Researcher: What is the target, and where does the binder sit?

Modeller: It is a symmetrical bis(5'-nucleosyl)-tetraphosphatase from Bacillota, possibly just one domain. A nanobody covers a site of helices and loops, with hydrophobic side chains flanked by charged ones. All structures and binding effects here are predictions, not experimental findings.

Researcher: The target sequence is MNLETLSRKLSQTLSPPRFQHSLRVMNFARELARHYQIPEEPVAVAALMHDVAREKDGPEMLALASSYQIPILPLDKKAPVLLHGQVGAELLKREWAITAEPVLEAVAYHVTGAPKLGIVGELTIIADFAEPARQFFAAQVARELAFRNRLAALKYIYTQKIRYILDAGFLLHPLTLEARNMLLLNESGEE

The starting nanobody is EVQLVESGGGLVQPGGSLRLSCAASGFTLDYYLLSWVRQAPGKGLEWVSYINADGSTTNYADSVKGRFTISRDNSKNTLYLQMNSLRAEDTASYYCARSAYYDPFDVVWGQGTLVTVSS

Numbering is sequential along each chain, with no antibody scheme. How do they meet?

Modeller: In the binder's CDR3, Y102 packs against target L82, V111 and I165 and hydrogen-bonds to T176 and the H173 backbone. Binder D103 forms a salt bridge with target R134, and binder D106 with R18 and R54. CDR1 and CDR2 reach target K78 and the stretch from Y164 to F170.

Researcher: Taking that as the current lead, what does Y31->L + L33->F + N52->L do to the binder?

Modeller: The predicted effect is negative. In the lead, binder Y31 rests on target K78, L33 on Y164, A168 and F170, and N52 hydrogen-bonds to the A168 backbone. Leucine's side chain cannot make that bond, but this design has no reliable pose to show which substitution matters.

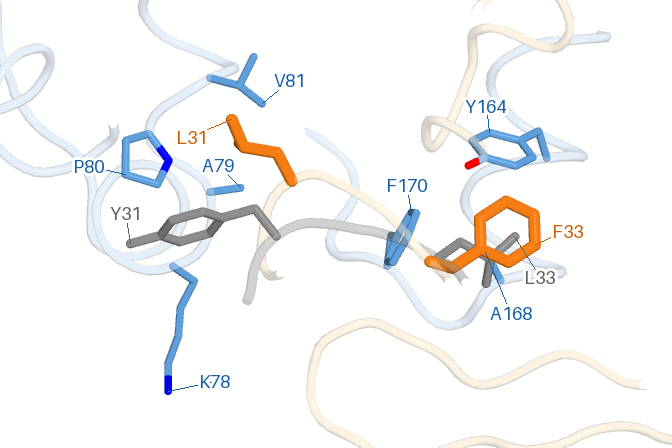
Y31->L and L33->F overlaid on the earlier pose near target K78, Y164 and F170, with old side chains gray, new ones orange and target residues blue. Throughout, dashed lines are the polar contacts of just the one model drawn; the text counts only contacts that most of the models share.

Researcher: And N52->S + T57->S + Y102->F?

Modeller: This has a negative predicted effect, with the placement uncertain. Phenylalanine lacks the hydroxyl of binder Y102, so losing the bonds to target H173 and T176 may contribute, as may shortening N52.

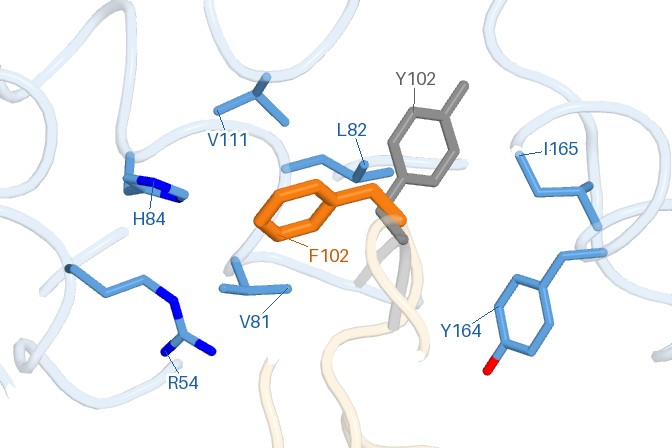
Y102->F near target L82, V111 and I165.

Researcher: What about Y102->W + F105->Y + D106->E?

Modeller: The effect is predicted to be negative, and no dependable pose emerges. Each side chain keeps its character but grows, which might crowd Y102's pocket, disturb F105's packing on target F129 and F136, or misalign D106's salt bridges.

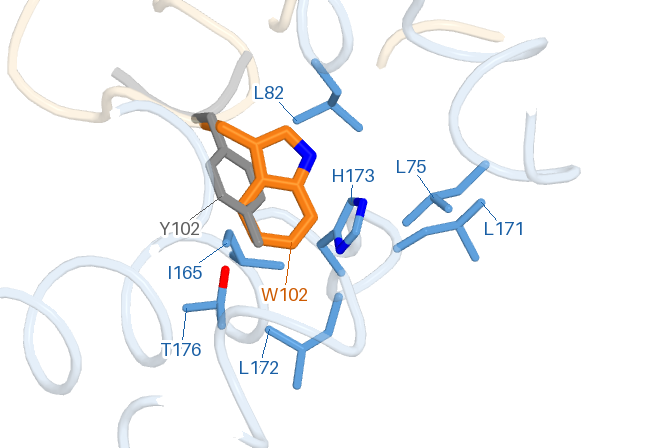
Y102->W near target I165, H173 and T176.

Researcher: How does Y31->N + L33->M + Y50->H + F105->D fare?

Modeller: Its predicted effect is negative. Binder N31 and H50 make no lasting contact, losing target K78 and the hydrogen bond to the D167 backbone. M33 only grazes A168 and F170, and N52's bond goes. D105 lies against target R134 and F136, apparently too little compensation.

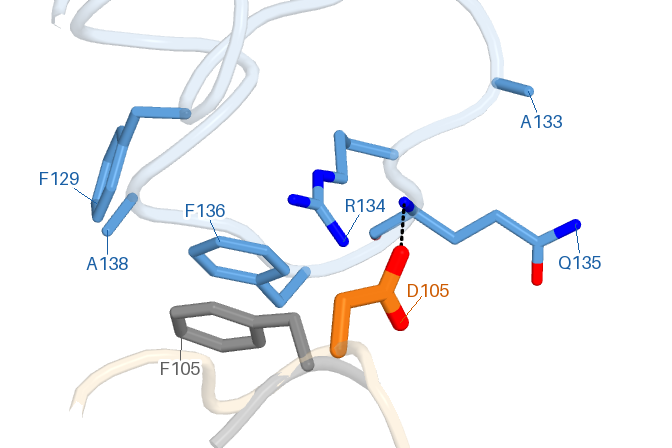
F105->D near target F129, R134 and F136.

Researcher: And S99->Y alone?

Modeller: The predicted effect comes out negative. Like serine, the ring only brushes target Y164. Binder Y31 moves from target K78 to G58 and P59, binder D54 pairs with K78, and N52 loses its bond to A168. In this setting, the bulk seems to rearrange neighbours without adding much contact.

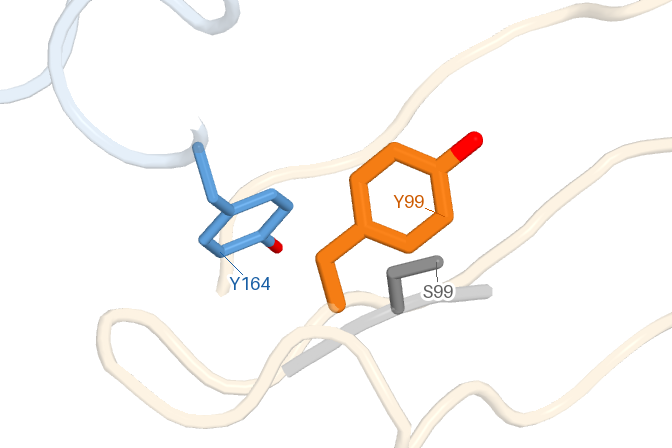
S99->Y beside target Y164.

Researcher: What happens with T57->V + Y101->A + P104->E + F105->H?

Modeller: The predicted effect is positive, making this the current lead. Binder A101 keeps target F170 but gives up A79, L82 and a hydrogen bond to the L171 backbone. Y102 takes up that bond and packs on H173, while losing V111 and T176, so trimming its neighbour may let it resettle. E104 still lies on target Y164, H105 keeps F136, and V57 skims D167 and G169. No substitution can be credited alone.

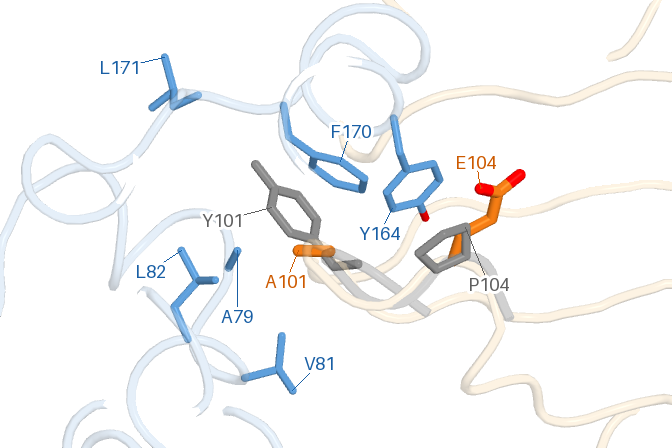
Y101->A and P104->E near target L82, Y164 and F170.

Researcher: On that lead, what does L33->G do?

Modeller: It gives a negative predicted effect. The binder's leucine packs on target A168 and F170, whereas glycine hardly reaches F170, probably leaving hydrophobic surface uncovered. Binder Y50 switches its backbone partner from D167 to A168, and Y102 trades its L171 bond for packing on V111 and T112.

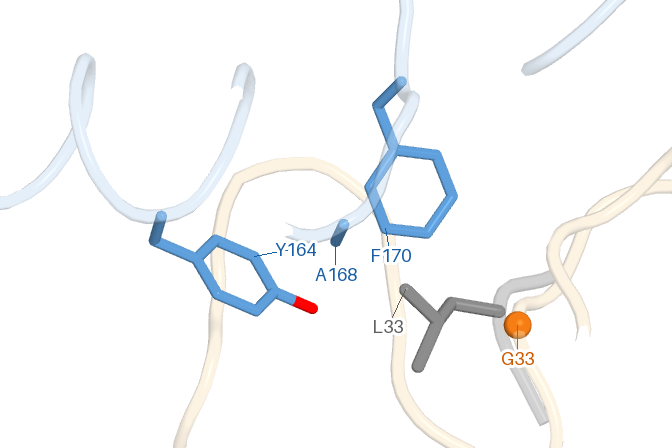
L33->G near target Y164, A168 and F170.

Researcher: And D30->F + Y31->R + R98->A + D106->E?

Modeller: The predicted effect is strongly negative, with no trustworthy pose. Binder Y31's ring, which lies on target G58 and P80, becomes a positive side chain near K77 and K78, and D106 lengthens. Either could outweigh any relief from removing binder R98's charge beside target R54.

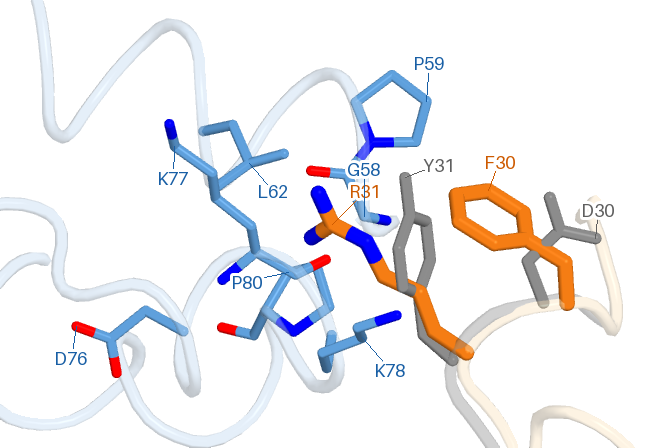
Y31->R and D30->F overlaid on the earlier pose near target G58, K78 and P80.

Researcher: What about E104->W?

Modeller: Here the predicted effect is negative. Tryptophan adds target F129, F136 and Q160 to the existing Y164 contact. However, binder A100 loses its backbone hydrogen bond to Y164, and Y102 swaps its L171 bond for one to T176. The large ring may nudge CDR3 out of position.

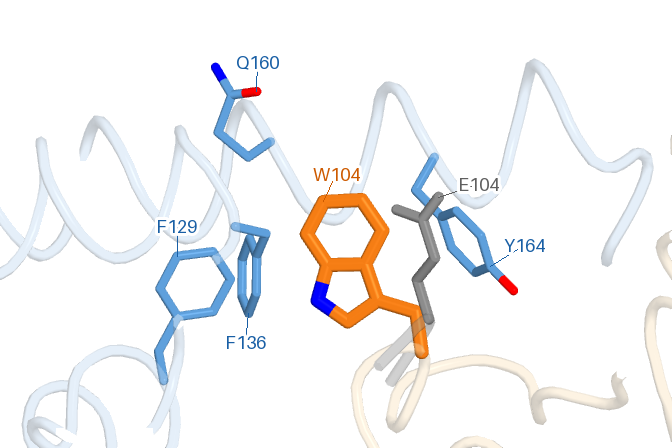
E104->W among target F129, F136, Q160 and Y164.

Researcher: How about Y32->D + Y50->M + Y102->K + D106->R?

Modeller: A large negative effect is predicted, and the pose is unresolved. In the old arrangement, binder K102 would put a charge among target L82 and I165, R106 would face R18 and R54, and M50 could not keep tyrosine's bond to D167. All are plausible costs.

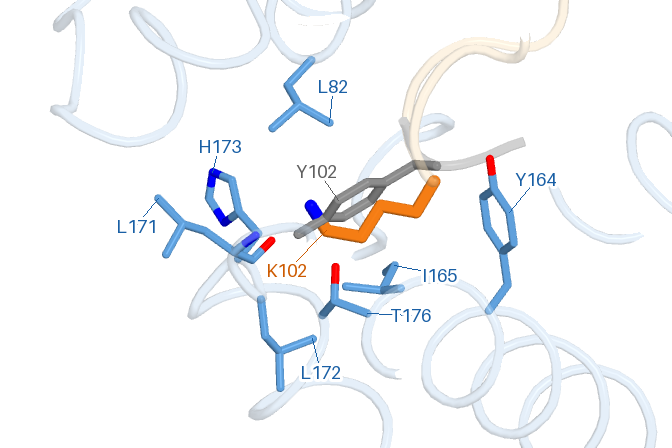
Y102->K overlaid on the earlier pose near target L82, I165 and H173.

Researcher: And Y31->L + Y50->H + S99->H + D103->P?

Modeller: The predicted effect is negative by a wide margin, without a credible pose. Proline removes binder D103's salt bridge to target R134 and constrains the loop, while two contacting tyrosines are replaced. Their shares cannot be separated.

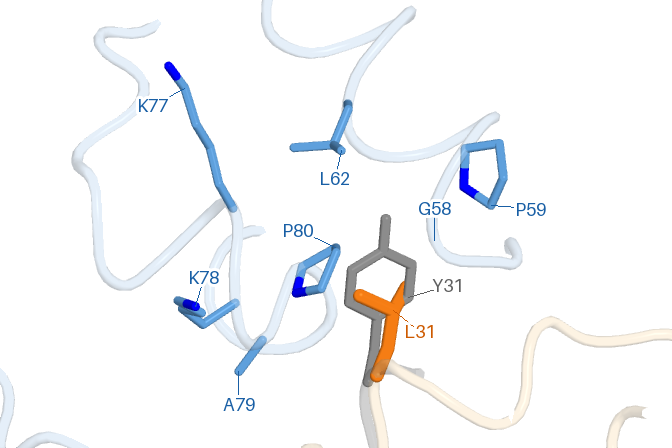
Y31->L overlaid on the earlier pose near target G58, K78 and P80.

Researcher: What does A53->P do?

Modeller: Its predicted effect is positive, and it joins the current lead. Binder A53 has no stable contact, while proline packs on target F170, and binder L33 regains Y164. Proline's nonpolar ring suits an aromatic face and may also stiffen CDR2.

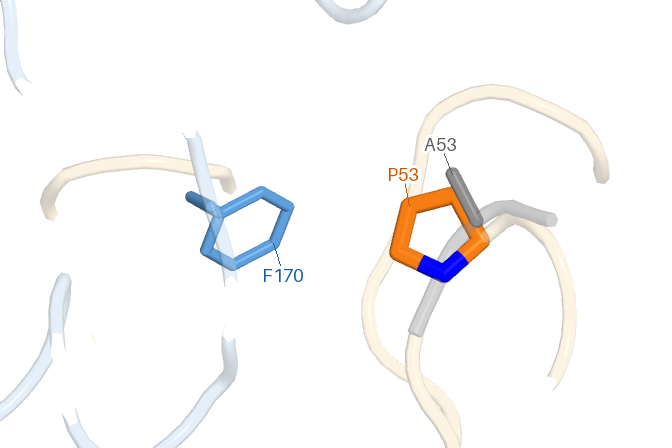
A53->P beside target F170.

Researcher: And A101->V?

Modeller: That carries a negative predicted effect. Valine keeps target F170 and adds A79 and L82, so the contacts do not explain the result. A branched side chain may sit poorly in this loop.

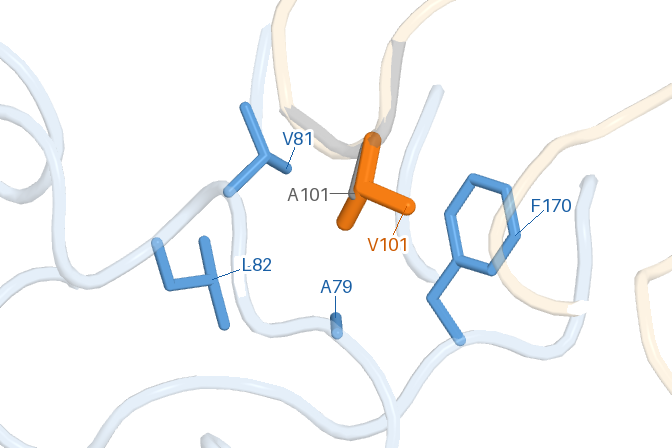
A101->V near target A79, L82 and F170.

Researcher: What about L29->F + S99->T + A101->H + E104->P?

Modeller: The combined effect is predicted to be negative. Binder H101 reaches target A79, L82 and L171, taking the L171 backbone bond that Y102 loses, and L33 leaves Y164. Contacts at binder positions 29, 99 and 104 are unchanged. This fits a preference for a small residue at 101 without proving it.

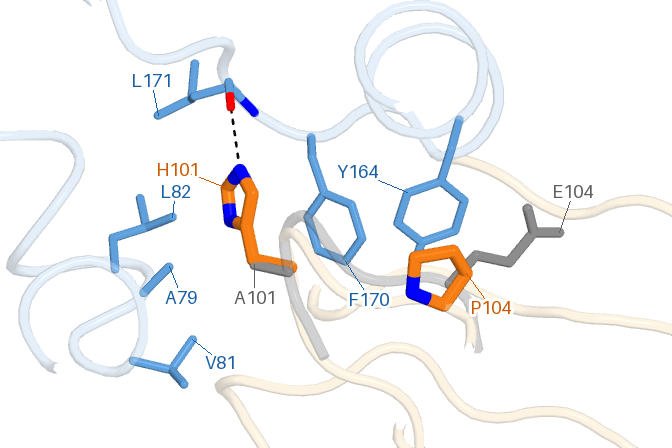
A101->H and E104->P near target L82, Y164 and L171.

Researcher: How does F27->Y + P53->V + R98->Y compare?

Modeller: The predicted effect is negative. Binder V53 keeps target F170 and adds G169 and a backbone bond to A168, while Y98 removes the like charge near R54. But as Y27 settles on target D57 and G58, binder T28 loses its hydrogen bonds to D57 and Y31 leaves G58. That CDR1 shift may be the cost.

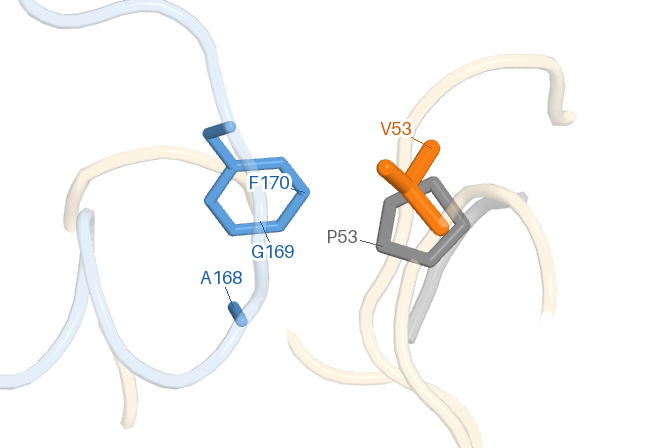
P53->V near target A168, G169 and F170, with the old binder overlaid on the new pose.

Researcher: And D30->E + L33->G + S99->Y?

Modeller: The predicted effect is positive, so this becomes the current lead. Binder E30, like D30, makes no persistent contact. G33 gives up leucine's packing, and Y99 lightly touches target F170 as well as Y164. Binder Y50 moves its hydrogen bond from D167 to A168, and N52 gains one to the G169 backbone. L33->G and S99->Y each had a negative predicted effect alone on earlier leads. Glycine may make room for the tyrosine, though P53 and E30 could also matter.

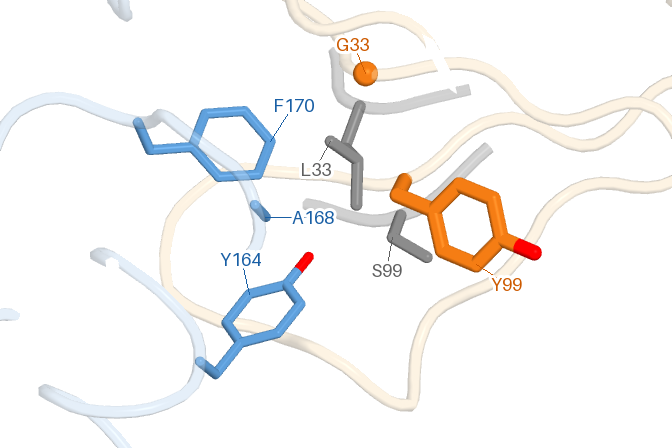
L33->G and S99->Y near target Y164, A168 and F170.

Researcher: Which design is best overall?

Modeller: That one, with a strongly positive predicted effect relative to the start and a confidently modelled interface. It carries D30->E + L33->G + A53->P + T57->V + S99->Y + Y101->A + P104->E + F105->H.

Its sequence is EVQLVESGGGLVQPGGSLRLSCAASGFTLEYYGLSWVRQAPGKGLEWVSYINPDGSVTNYADSVKGRFTISRDNSKNTLYLQMNSLRAEDTASYYCARYAAYDEHDVVWGQGTLVTVSS

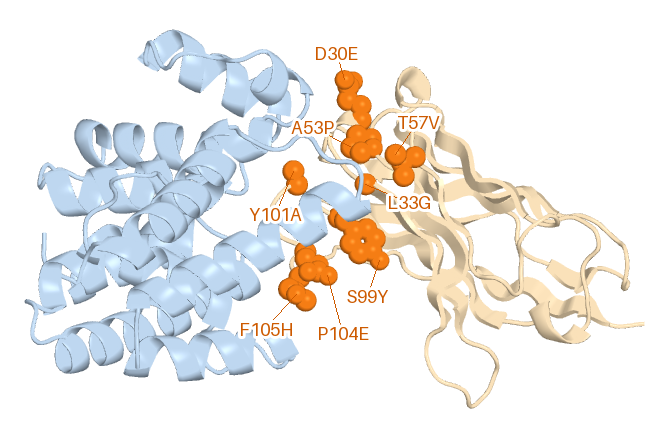
The final complex, with the target pale blue, the binder pale orange and side chains that differ from the start as orange spheres.

Researcher: What does this target want from a binder?

Modeller: The predictions favor tyrosine at binder 102, packing among target L82, V111, T112 and I165 and bonding to H173 and T176, and aspartate at 106 facing R18 and R54. Neither is changed alone, so that evidence is indirect. They favor compact nonpolar P53 and A101 against target F170, with binder A100's backbone bonded to Y164 and H105 on F136. Binder Y50 and N52 supply hydrogen bonds to the A168 and G169 backbone, T28 bonds to D57, and Y31's ring covers G58, K78 and P80.

They disfavor larger residues at binder 101, tryptophan at 104, glycine at 33 or tyrosine at 99 without the other, and combinations that replace Y31, Y102 or D106.